**Helix-Packing Substitutions in a Minibinder Against the Sulfur Reduction Protein DsrE**

The surface that the binder covers is a nonpolar patch ringed by lysines, on the sulfur reduction protein DsrE from Reichenbachiellaceae. The binder is a 75-residue minibinder that lays two helices across it. All structures and outcomes here are computed; each outcome is a predicted change in binding, not a measurement.

Target sequence: MRNLIIATAILFMAGAEIVNAQSIQEGKDNYLVISKNIQQLKPIILTARDLGKSEEQSLGEFHVLICGKTVKDISGNEAFKELLEEARKQRIQVLVCGLSLSKFDIGIDQLPDDLTIVDNGILHALQLKKKGFITLTI
Starting binder sequence: MSKKKKKKLSKKEREEDEEFERFMKEMREDMEEFFEEFFKENKDDDDEDDDEKYDKMFDEAMEFFEKKFDRFMNS

Folding the sequences together gives this model.
């Protein structure tokens, strides 16, 4: 009984320190890259790959958000479709802004299956920034 | 131990989260209005460079709303 009480108190204090240390060590760097040119997807994928090598297990999520008139270049673009497959293999989430799709009358049936639509890309980017995503506009 | 401090910080954090949610709701409504006004104005314009105008407007909107967001987060 007395030894169990001492072990419980020590575990409680040690648990608090362990939780704080784990929170710091388990903190991951999450990234969002905003691009208005689908030709940039290849260099972005290469950057994410290099970042994964340097950060190893501390690299979290890596998202690419495509906005602007470049969405007109997605349909029928085999090179871009191949880059989406490469992004998927690297665990890179590629998103496209619904505001831009609507502006240029791009239907969902014109998009590759691996491309995720977000209704409002600006709002989405700010929501990720609130979550601590490191955001880069290029 | 700092049960009092943790309660004060938790209460303050909850109030800040509620304020953030209200701010983001207002931002969403402002963005929707901004884009609706742009689409209405530029539909009436016969402009060959409409695509470039959209990209410029998108950049301006992103800069404006990000700056407003940063001011809120740093206040």
């Amino acid at each position: 009984m007395r030894n169990l009480i001492i072990a419980t108190a020590i575990l409680f204090m040690a648990g608090a320190e362990i939780v704080n240390a784990q929170s710091i060590q388990e903190g991951k760097d999450n990234y969002l890259v905003i691009s208005k040119n689908i030709q940039q997807l290849k260099p972005i994928i290469l950057t994410a790959r290099d970042l994964g090598k340097s950060e190893e297990q501390s690299l979290g999520e890596f998202h690419v958000l495509i906005c602007g008139k470049t969405v007109k270049d997605i349909s029928g673009n085999e090179a871009f479709k191949e880059l989406l497959e490469e992004a998927r293999k690297q665990r890179i989430q590629v998103l496209v802004c619904g505001l831009s799709l609507s502006k240029f009358d791009i239907g969902i049936d014109q998009l590759p299956d691996d491309l995720t639509i977000v209704d409002n890309g600006i709002l989405h980017a700010l929501q990720l920034k609130k979550k601590g995503f490191i955001t880069l506009t290029i | 131990m700092s049960k009092k401090k943790k309660k004060k910080l938790s209460k303050k954090e909850r109030e800040e989260d509620e304020e953030f949610e209200r701010f983001m709701k207002e931002m969403r409504e402002d963005m929707e209005e901004f884009f609706e006004e742009f689409f209405k104005e530029n539909k009436d314009d016969d402009d060959e460079d409409d695509d470039e105008k959209y990209d410029k407007m998108f950049d301006e909107a992103m800069e404006f709303f990000e700056k407003k967001f940063d001011r809120f987060m740093n206040s």

The middle of the patch is formed by target residues C67, C97, L99, I122, L123 and L126, and its rim by K69, K72, K103, K129 and K130. In the starting model, binder helix 1 places M24, R28, M31 and F35 on the nonpolar part, with F20 near K130 and F39 near K103. Helix 2 adds F58 and M62 at the centre, Y54 over S100 and F104, and a series of acids facing the lysines. Each mutant below is built from the template, the best design so far, and replaces it only if predicted to bind better.

1. The first mutant carries D to N at position 17, F to M at position 35 and D to T at position 50. Of the two, the template is predicted to be much the better binder of the target. In the template, F35 packs on target L99 and I122, D50 forms a salt bridge with K103, and D17 lies only near K130. The mutant has no reliably modelled interface to compare. Threonine carries no charge to pair with K103, which may contribute, but the three substitutions cannot be separated.

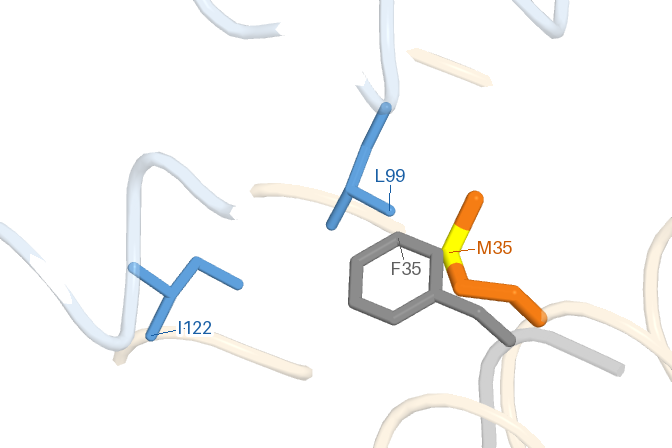
Close-up of F35M, with the old side chain gray, the new one orange and target residues L99 and I122 blue. Throughout, dashed lines are the polar contacts of just the one model drawn; only those that persist from model to model count as bonds in the text.

2. The next mutant combines F to Y at position 35 with Y to V at position 54. Predicted affinity for the target is reduced. Y35 keeps L99 and gains a hydrogen bond to N120, but loses I122. V54 still touches K103 and F104, yet gives up G68, S100 and both hydrogen bonds that Y54 makes at S100. The binder also shifts, and F20, R28 and M31 lose contacts. Valine is smaller than tyrosine and cannot hydrogen-bond through its side chain, a likely part of the cost.

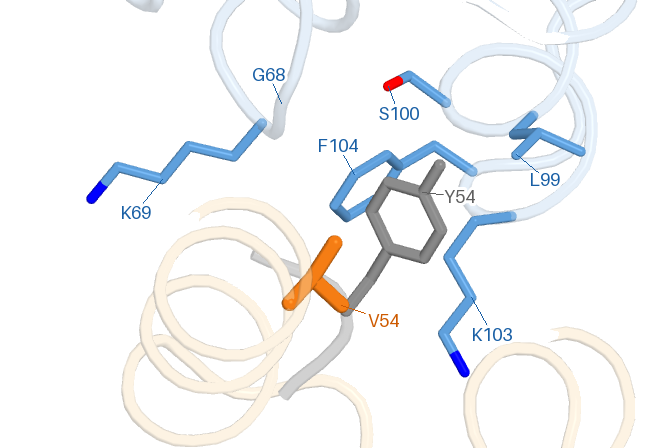
Close-up of Y54V, with target residues G68, K69, L99, S100, K103 and F104.

3. Here the substitutions are D to V at position 45, in the loop between the helices, and Y to D at position 54. The mutant should bind the target far less avidly than the template, by prediction. D45 has no steady contact with the target, whereas Y54 packs on G68, S100, K103 and F104. The mutant's placement is too uncertain for its contacts to be read. Aspartate lacks the aromatic ring that tyrosine sets against F104, which may explain part of the loss.

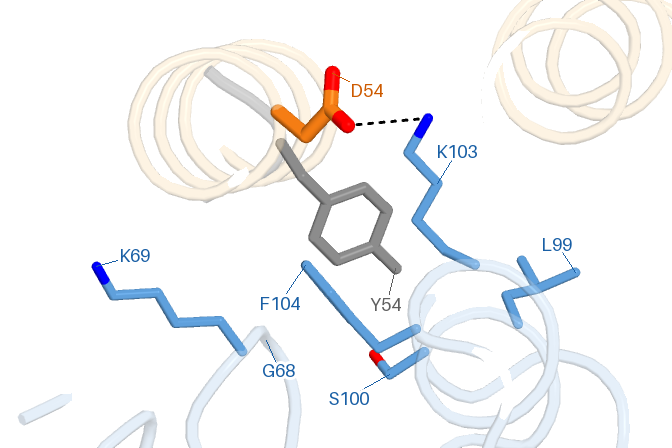
Close-up of Y54D, with target residues G68, K69, L99, S100, K103 and F104.

4. Three helix 2 substitutions come together: D to Q at position 55, F to L at position 58 and A to W at position 61. Of the two, the template is again predicted to be the better binder, by a wide margin. D55 hydrogen-bonds to the backbone of K69, F58 fills the space by C67, C97 and I122, and A61 sits at the edge of I122. No dependable interface is predicted for the mutant. Tryptophan is far bulkier than alanine and may not fit so close to the target, though this remains untested alone.

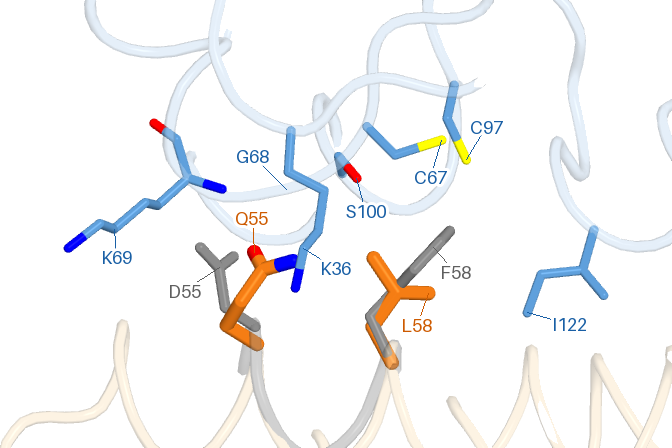
Close-up of F58L and D55Q, the mutant laid onto the earlier pose, with target residues K36, C67, G68, K69, C97, S100 and I122.

5. This mutant carries D to A at position 51 and N to A at position 74, both in helix 2. Predicted affinity for the target is improved, and both substitutions enter the template. D51 packs on K69 and F104 and forms a salt bridge with K72; A51 keeps the packing and loses the salt bridge. Position 74 has no steady contact before or after. A small nonpolar side chain may suit the neighbourhood of F104 better than a charged one, but the pair is not separated.

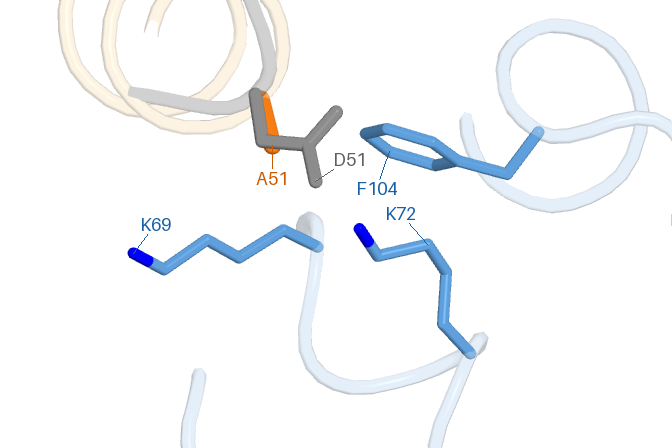
Close-up of D51A, with target residues K69, K72 and F104.

6. The substitutions are M to L at position 24, R to V at position 28 and F to L at position 58. The mutant should bind the target less avidly than the template, according to the prediction. L24 has only a marginal hold on L123, where M24 packs firmly, while V28 keeps its L123 contact. L58 retains C67 and I122 and reaches K36, but loses C97. M62 and E66 also lose contacts, although M27 gains L126. Leucine is smaller than phenylalanine, so the centre is probably less well filled.

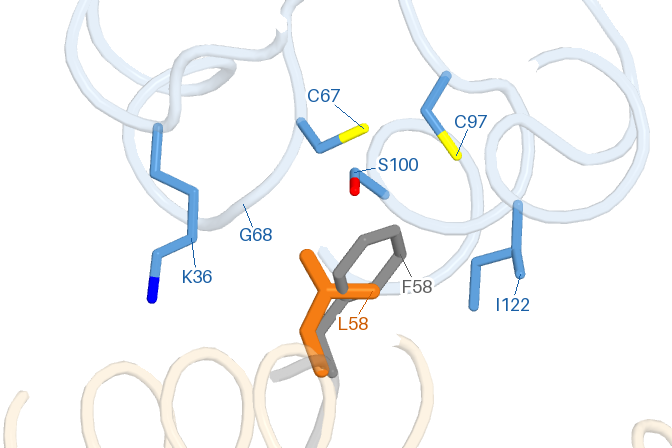
Close-up of F58L, with target residues K36, C67, G68, C97, S100 and I122.

7. This mutant joins F to W at position 20, E to Y at position 66 and F to W at position 69. Of the two, the template is predicted to be much the stronger binder. All three positions face the target's last helix: F20 packs on K130, E66 packs on L126 and pairs with K129, and F69 covers L126, K129 and K130. The model does not settle on a trustworthy arrangement for the mutant. Tyrosine has no negative charge to offer K129, one plausible contribution among three.

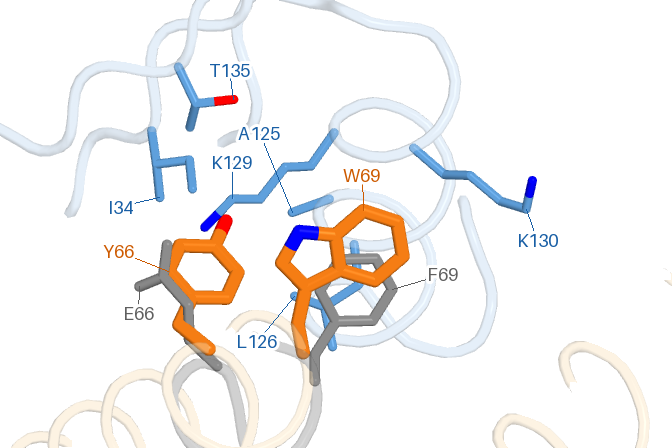
Close-up of E66Y and F69W, the mutant laid onto the earlier pose, with target residues I34, A125, L126, K129, K130 and T135.

8. Here M to L at position 31 is paired with Y to W at position 54. Predicted affinity for the target is reduced. L31 keeps I122 but loses L123. W54 holds all the residues that Y54 packs on and adds L99; it keeps the hydrogen bond to S100 but not the one to that residue's backbone. F39 also gains S102. The contacts do not show which change decides the result.

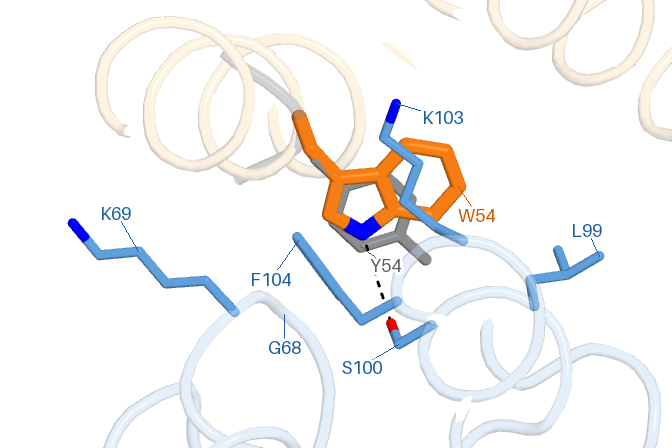
Close-up of Y54W, the old binder laid onto the new pose, with target residues G68, K69, L99, S100, K103 and F104.

9. The substitutions are A to W at position 51, F to V at position 58 and E to L at position 66. The mutant should bind the target far less avidly than the template, as modelled. A51 rests on K69 and F104, F58 on C67, C97 and I122, and E66 pairs with K129. The mutant's interface cannot be modelled with confidence. Valine is too small to fill the place of F58, and leucine cannot pair with K129; either may matter.

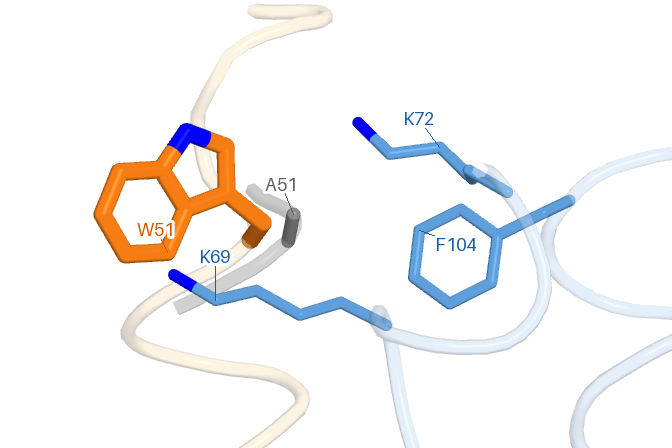
Close-up of A51W, the mutant laid onto the earlier pose, with target residues K69, K72 and F104.

10. This mutant has R to K at position 28, M to I at position 62 and F to L at position 69. Of the two, the template is predicted to be the better binder by a large margin. K28 keeps L123, I62 keeps I122 but loses I34, and L69 keeps L126 and K129 but loses K130. E66, itself unchanged, loses both L126 and its salt bridge with K129. Leucine has no aromatic ring to set against the lysines, a possible factor at position 69.

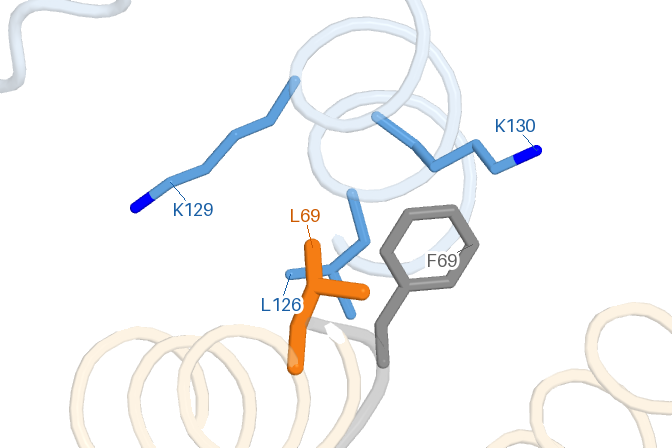
Close-up of F69L, with target residues L126, K129 and K130.

11. M to L at position 31 and Y to W at position 54 return, now with M to L at position 62. Predicted affinity for the target is reduced. This time L31 keeps both I122 and L123, and W54 again gains L99 while losing the hydrogen bond to the S100 backbone. L62 holds I122 but not I34. That lost contact may cost something, but the contacts alone do not account for the result.

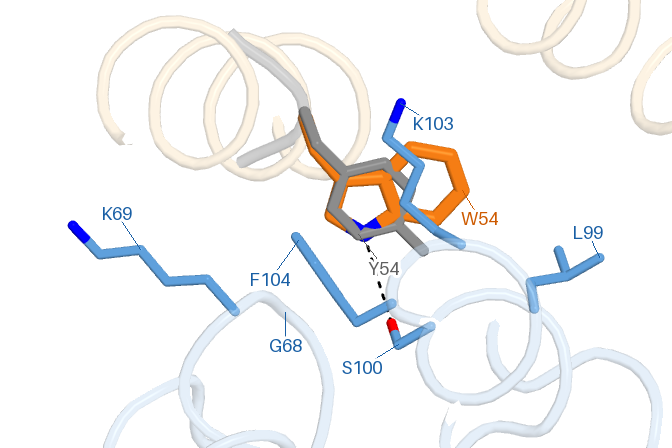
Close-up of Y54W, with target residues G68, K69, L99, S100, K103 and F104.

12. The substitutions are D to N at position 50, D to W at position 55 and F to Y at position 58. The mutant should bind the target far less avidly than the template, on the computed evidence. D50 pairs with K103; D55 packs on K69 and hydrogen-bonds to its backbone, while its own backbone bonds to K36. F58 lies among C67, C97 and I122. The mutant yields no interface clear enough to interpret. Tyrosine would bring a polar hydroxyl into that nonpolar centre, a possible penalty.

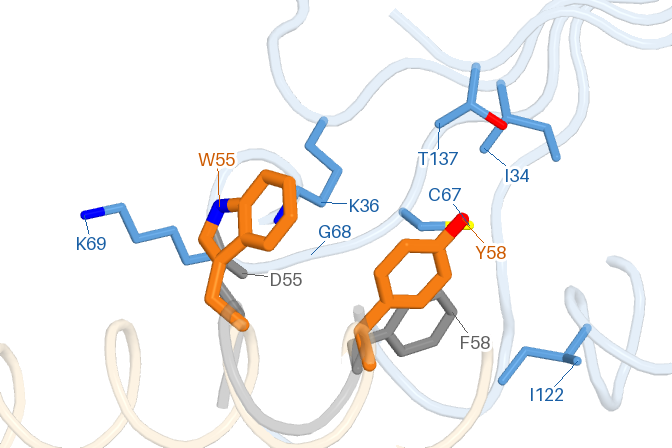
Close-up of F58Y and D55W, the mutant laid onto the earlier pose, with target residues I34, K36, C67, G68, K69, I122 and T137.

13. Here F to L at position 20 is combined with E to I at position 48, near the start of helix 2. Of the two, the template is predicted to be the better binder. L20 still packs on K130, but I48 has no steady contact where E48 forms a salt bridge with K69. M24 also loses L123. Isoleucine is uncharged and cannot replace that salt bridge, which probably counts against the mutant.

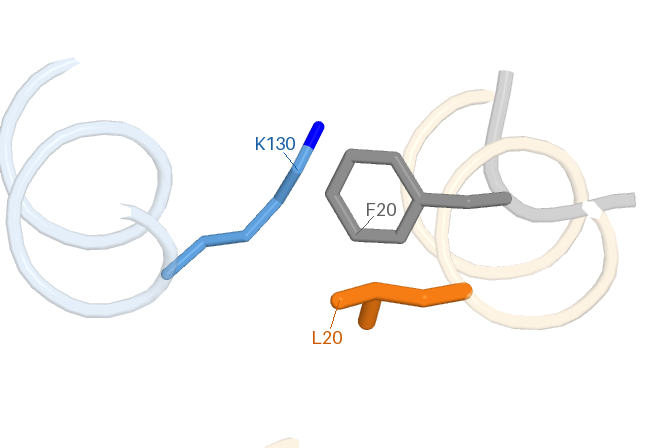
Close-up of F20L, with target residue K130.

14. This mutant carries F to H at position 65 and F to L at position 69. Predicted affinity for the target is reduced. F65 only grazes I122 and L126, and H65 only L126. L69 keeps L126 and K129 but loses K130. M27 gains L126 and E66 gains packing on K129, evidently without compensating. The smaller, non-aromatic side chain at position 69 is a likely weakness.

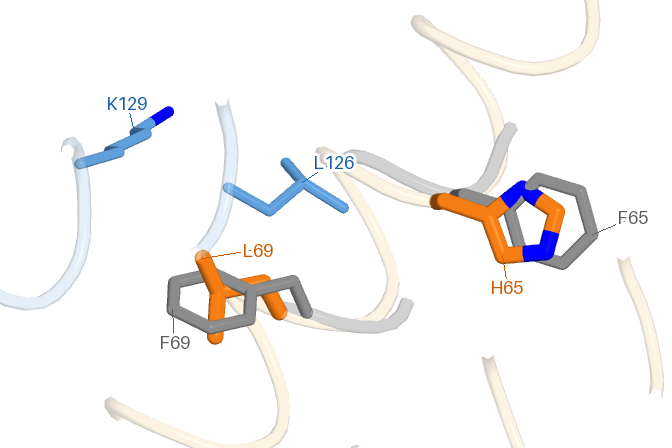
Close-up of F69L and F65H, the old binder laid onto the new pose, with target residues L126 and K129.

15. The substitutions are D to Y at position 50, F to L at position 69 and D to N at position 70. The mutant should bind the target far less avidly than the template, by prediction. Y50 packs on F104 but gives up the salt bridge with K103; N70 stays near K129 without its salt bridge; L69 again loses K130. R28, M62 and E66 each lose a nonpolar contact, though E66 gains packing on K129. Losing two negative charges opposite lysines is a plausible cause.

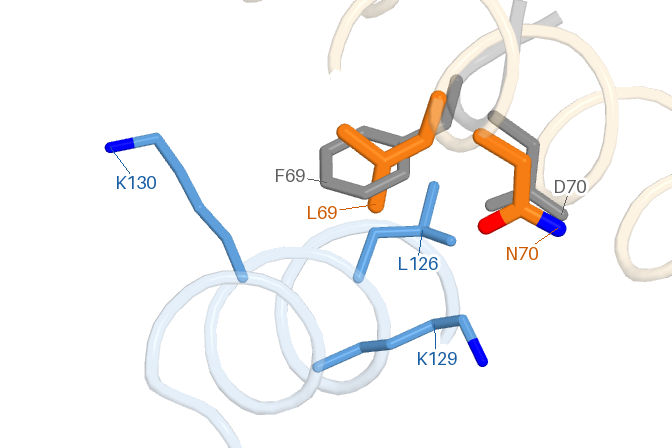
Close-up of F69L and D70N, with target residues L126, K129 and K130.

16. This mutant has Y to N at position 54, D to R at position 59 and M to Y at position 62. Of the two, the template is predicted to be much the better binder. Y54 packs around S100 and F104, D59 forms a salt bridge with K36, and M62 covers I34 and I122. The mutant's position on the target is left unresolved. Arginine would set a positive charge near K36, where repulsion is likely, though the other two substitutions may also contribute.

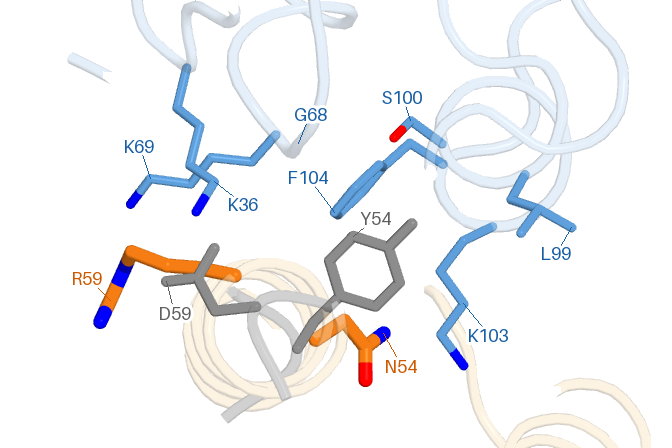
Close-up of Y54N and D59R, with target residues K36, G68, K69, L99, S100, K103 and F104.

17. Here M to I at position 31 and Y to W at position 54 are joined by D to A at position 59. Predicted affinity for the target is improved, and all three substitutions enter the template. I31 keeps I122 and L123 and adds N120. W54 gains L99 but loses the hydrogen bond to the S100 backbone, as in the two earlier mutants that carry it. A59 drops the salt bridge with K36. M27 gains L123 and L126, and F58 gains L99. The broader nonpolar contact may outweigh the lost polar ones, but no single substitution can be credited.

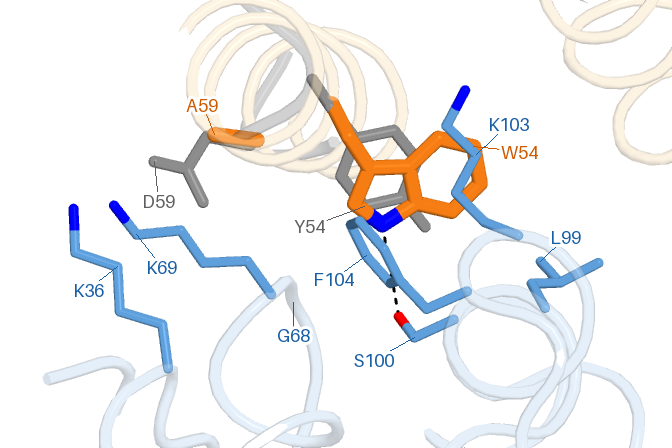
Close-up of Y54W and D59A, with target residues K36, G68, K69, L99, S100, K103 and F104.

This last mutant is the best design overall. It differs from the starting design by M31I, D51A, Y54W, D59A and N74A, and is predicted to bind far more strongly.

Final binder sequence: MSKKKKKKLSKKEREEDEEFERFMKEMREDIEEFFEEFFKENKDDDDEDDAEKWDKMFAEAMEFFEKKFDRFMAS

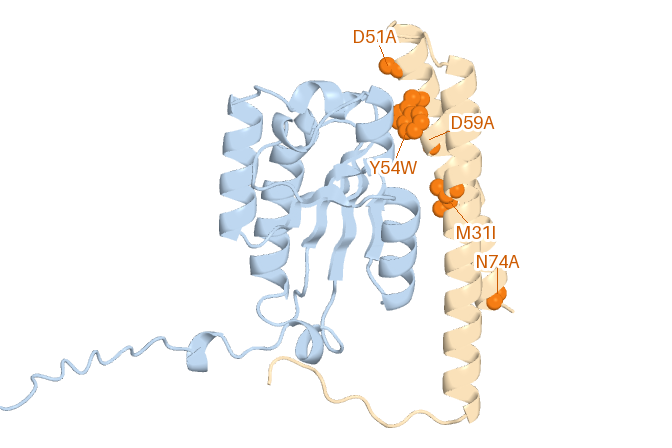
The whole final complex, with the target pale blue, the binder pale orange and the side chains that differ from the start as orange spheres.

What this target wants from a binder, as far as the predictions show, is a nonpolar core with acids around it. At the centre they favor phenylalanine at position 58: leucine, valine and tyrosine all appear only in weaker mutants, always alongside other substitutions. Methionine at position 62 and phenylalanine at position 35 are favored on the same terms. At position 31, isoleucine occurs in the best design and leucine in two weaker mutants. A large aromatic suits position 54, beside S100 and F104; tryptophan succeeds only in the last combination, while valine, aspartate and asparagine accompany losses.

Toward the lysines, the predictions favor keeping acids at positions 48, 50, 66 and 70, opposite K69, K103 and K129, and phenylalanine at position 69, by K129 and K130. Not every acid is needed: alanine at positions 51 and 59 removes salt bridges in mutants that nevertheless improve. What to avoid, more tentatively, is positive charge near K36, bulk at positions 51 and 61, and the loss of several core or charged contacts at once. Since nearly every mutant combines substitutions, these are preferences to test one at a time.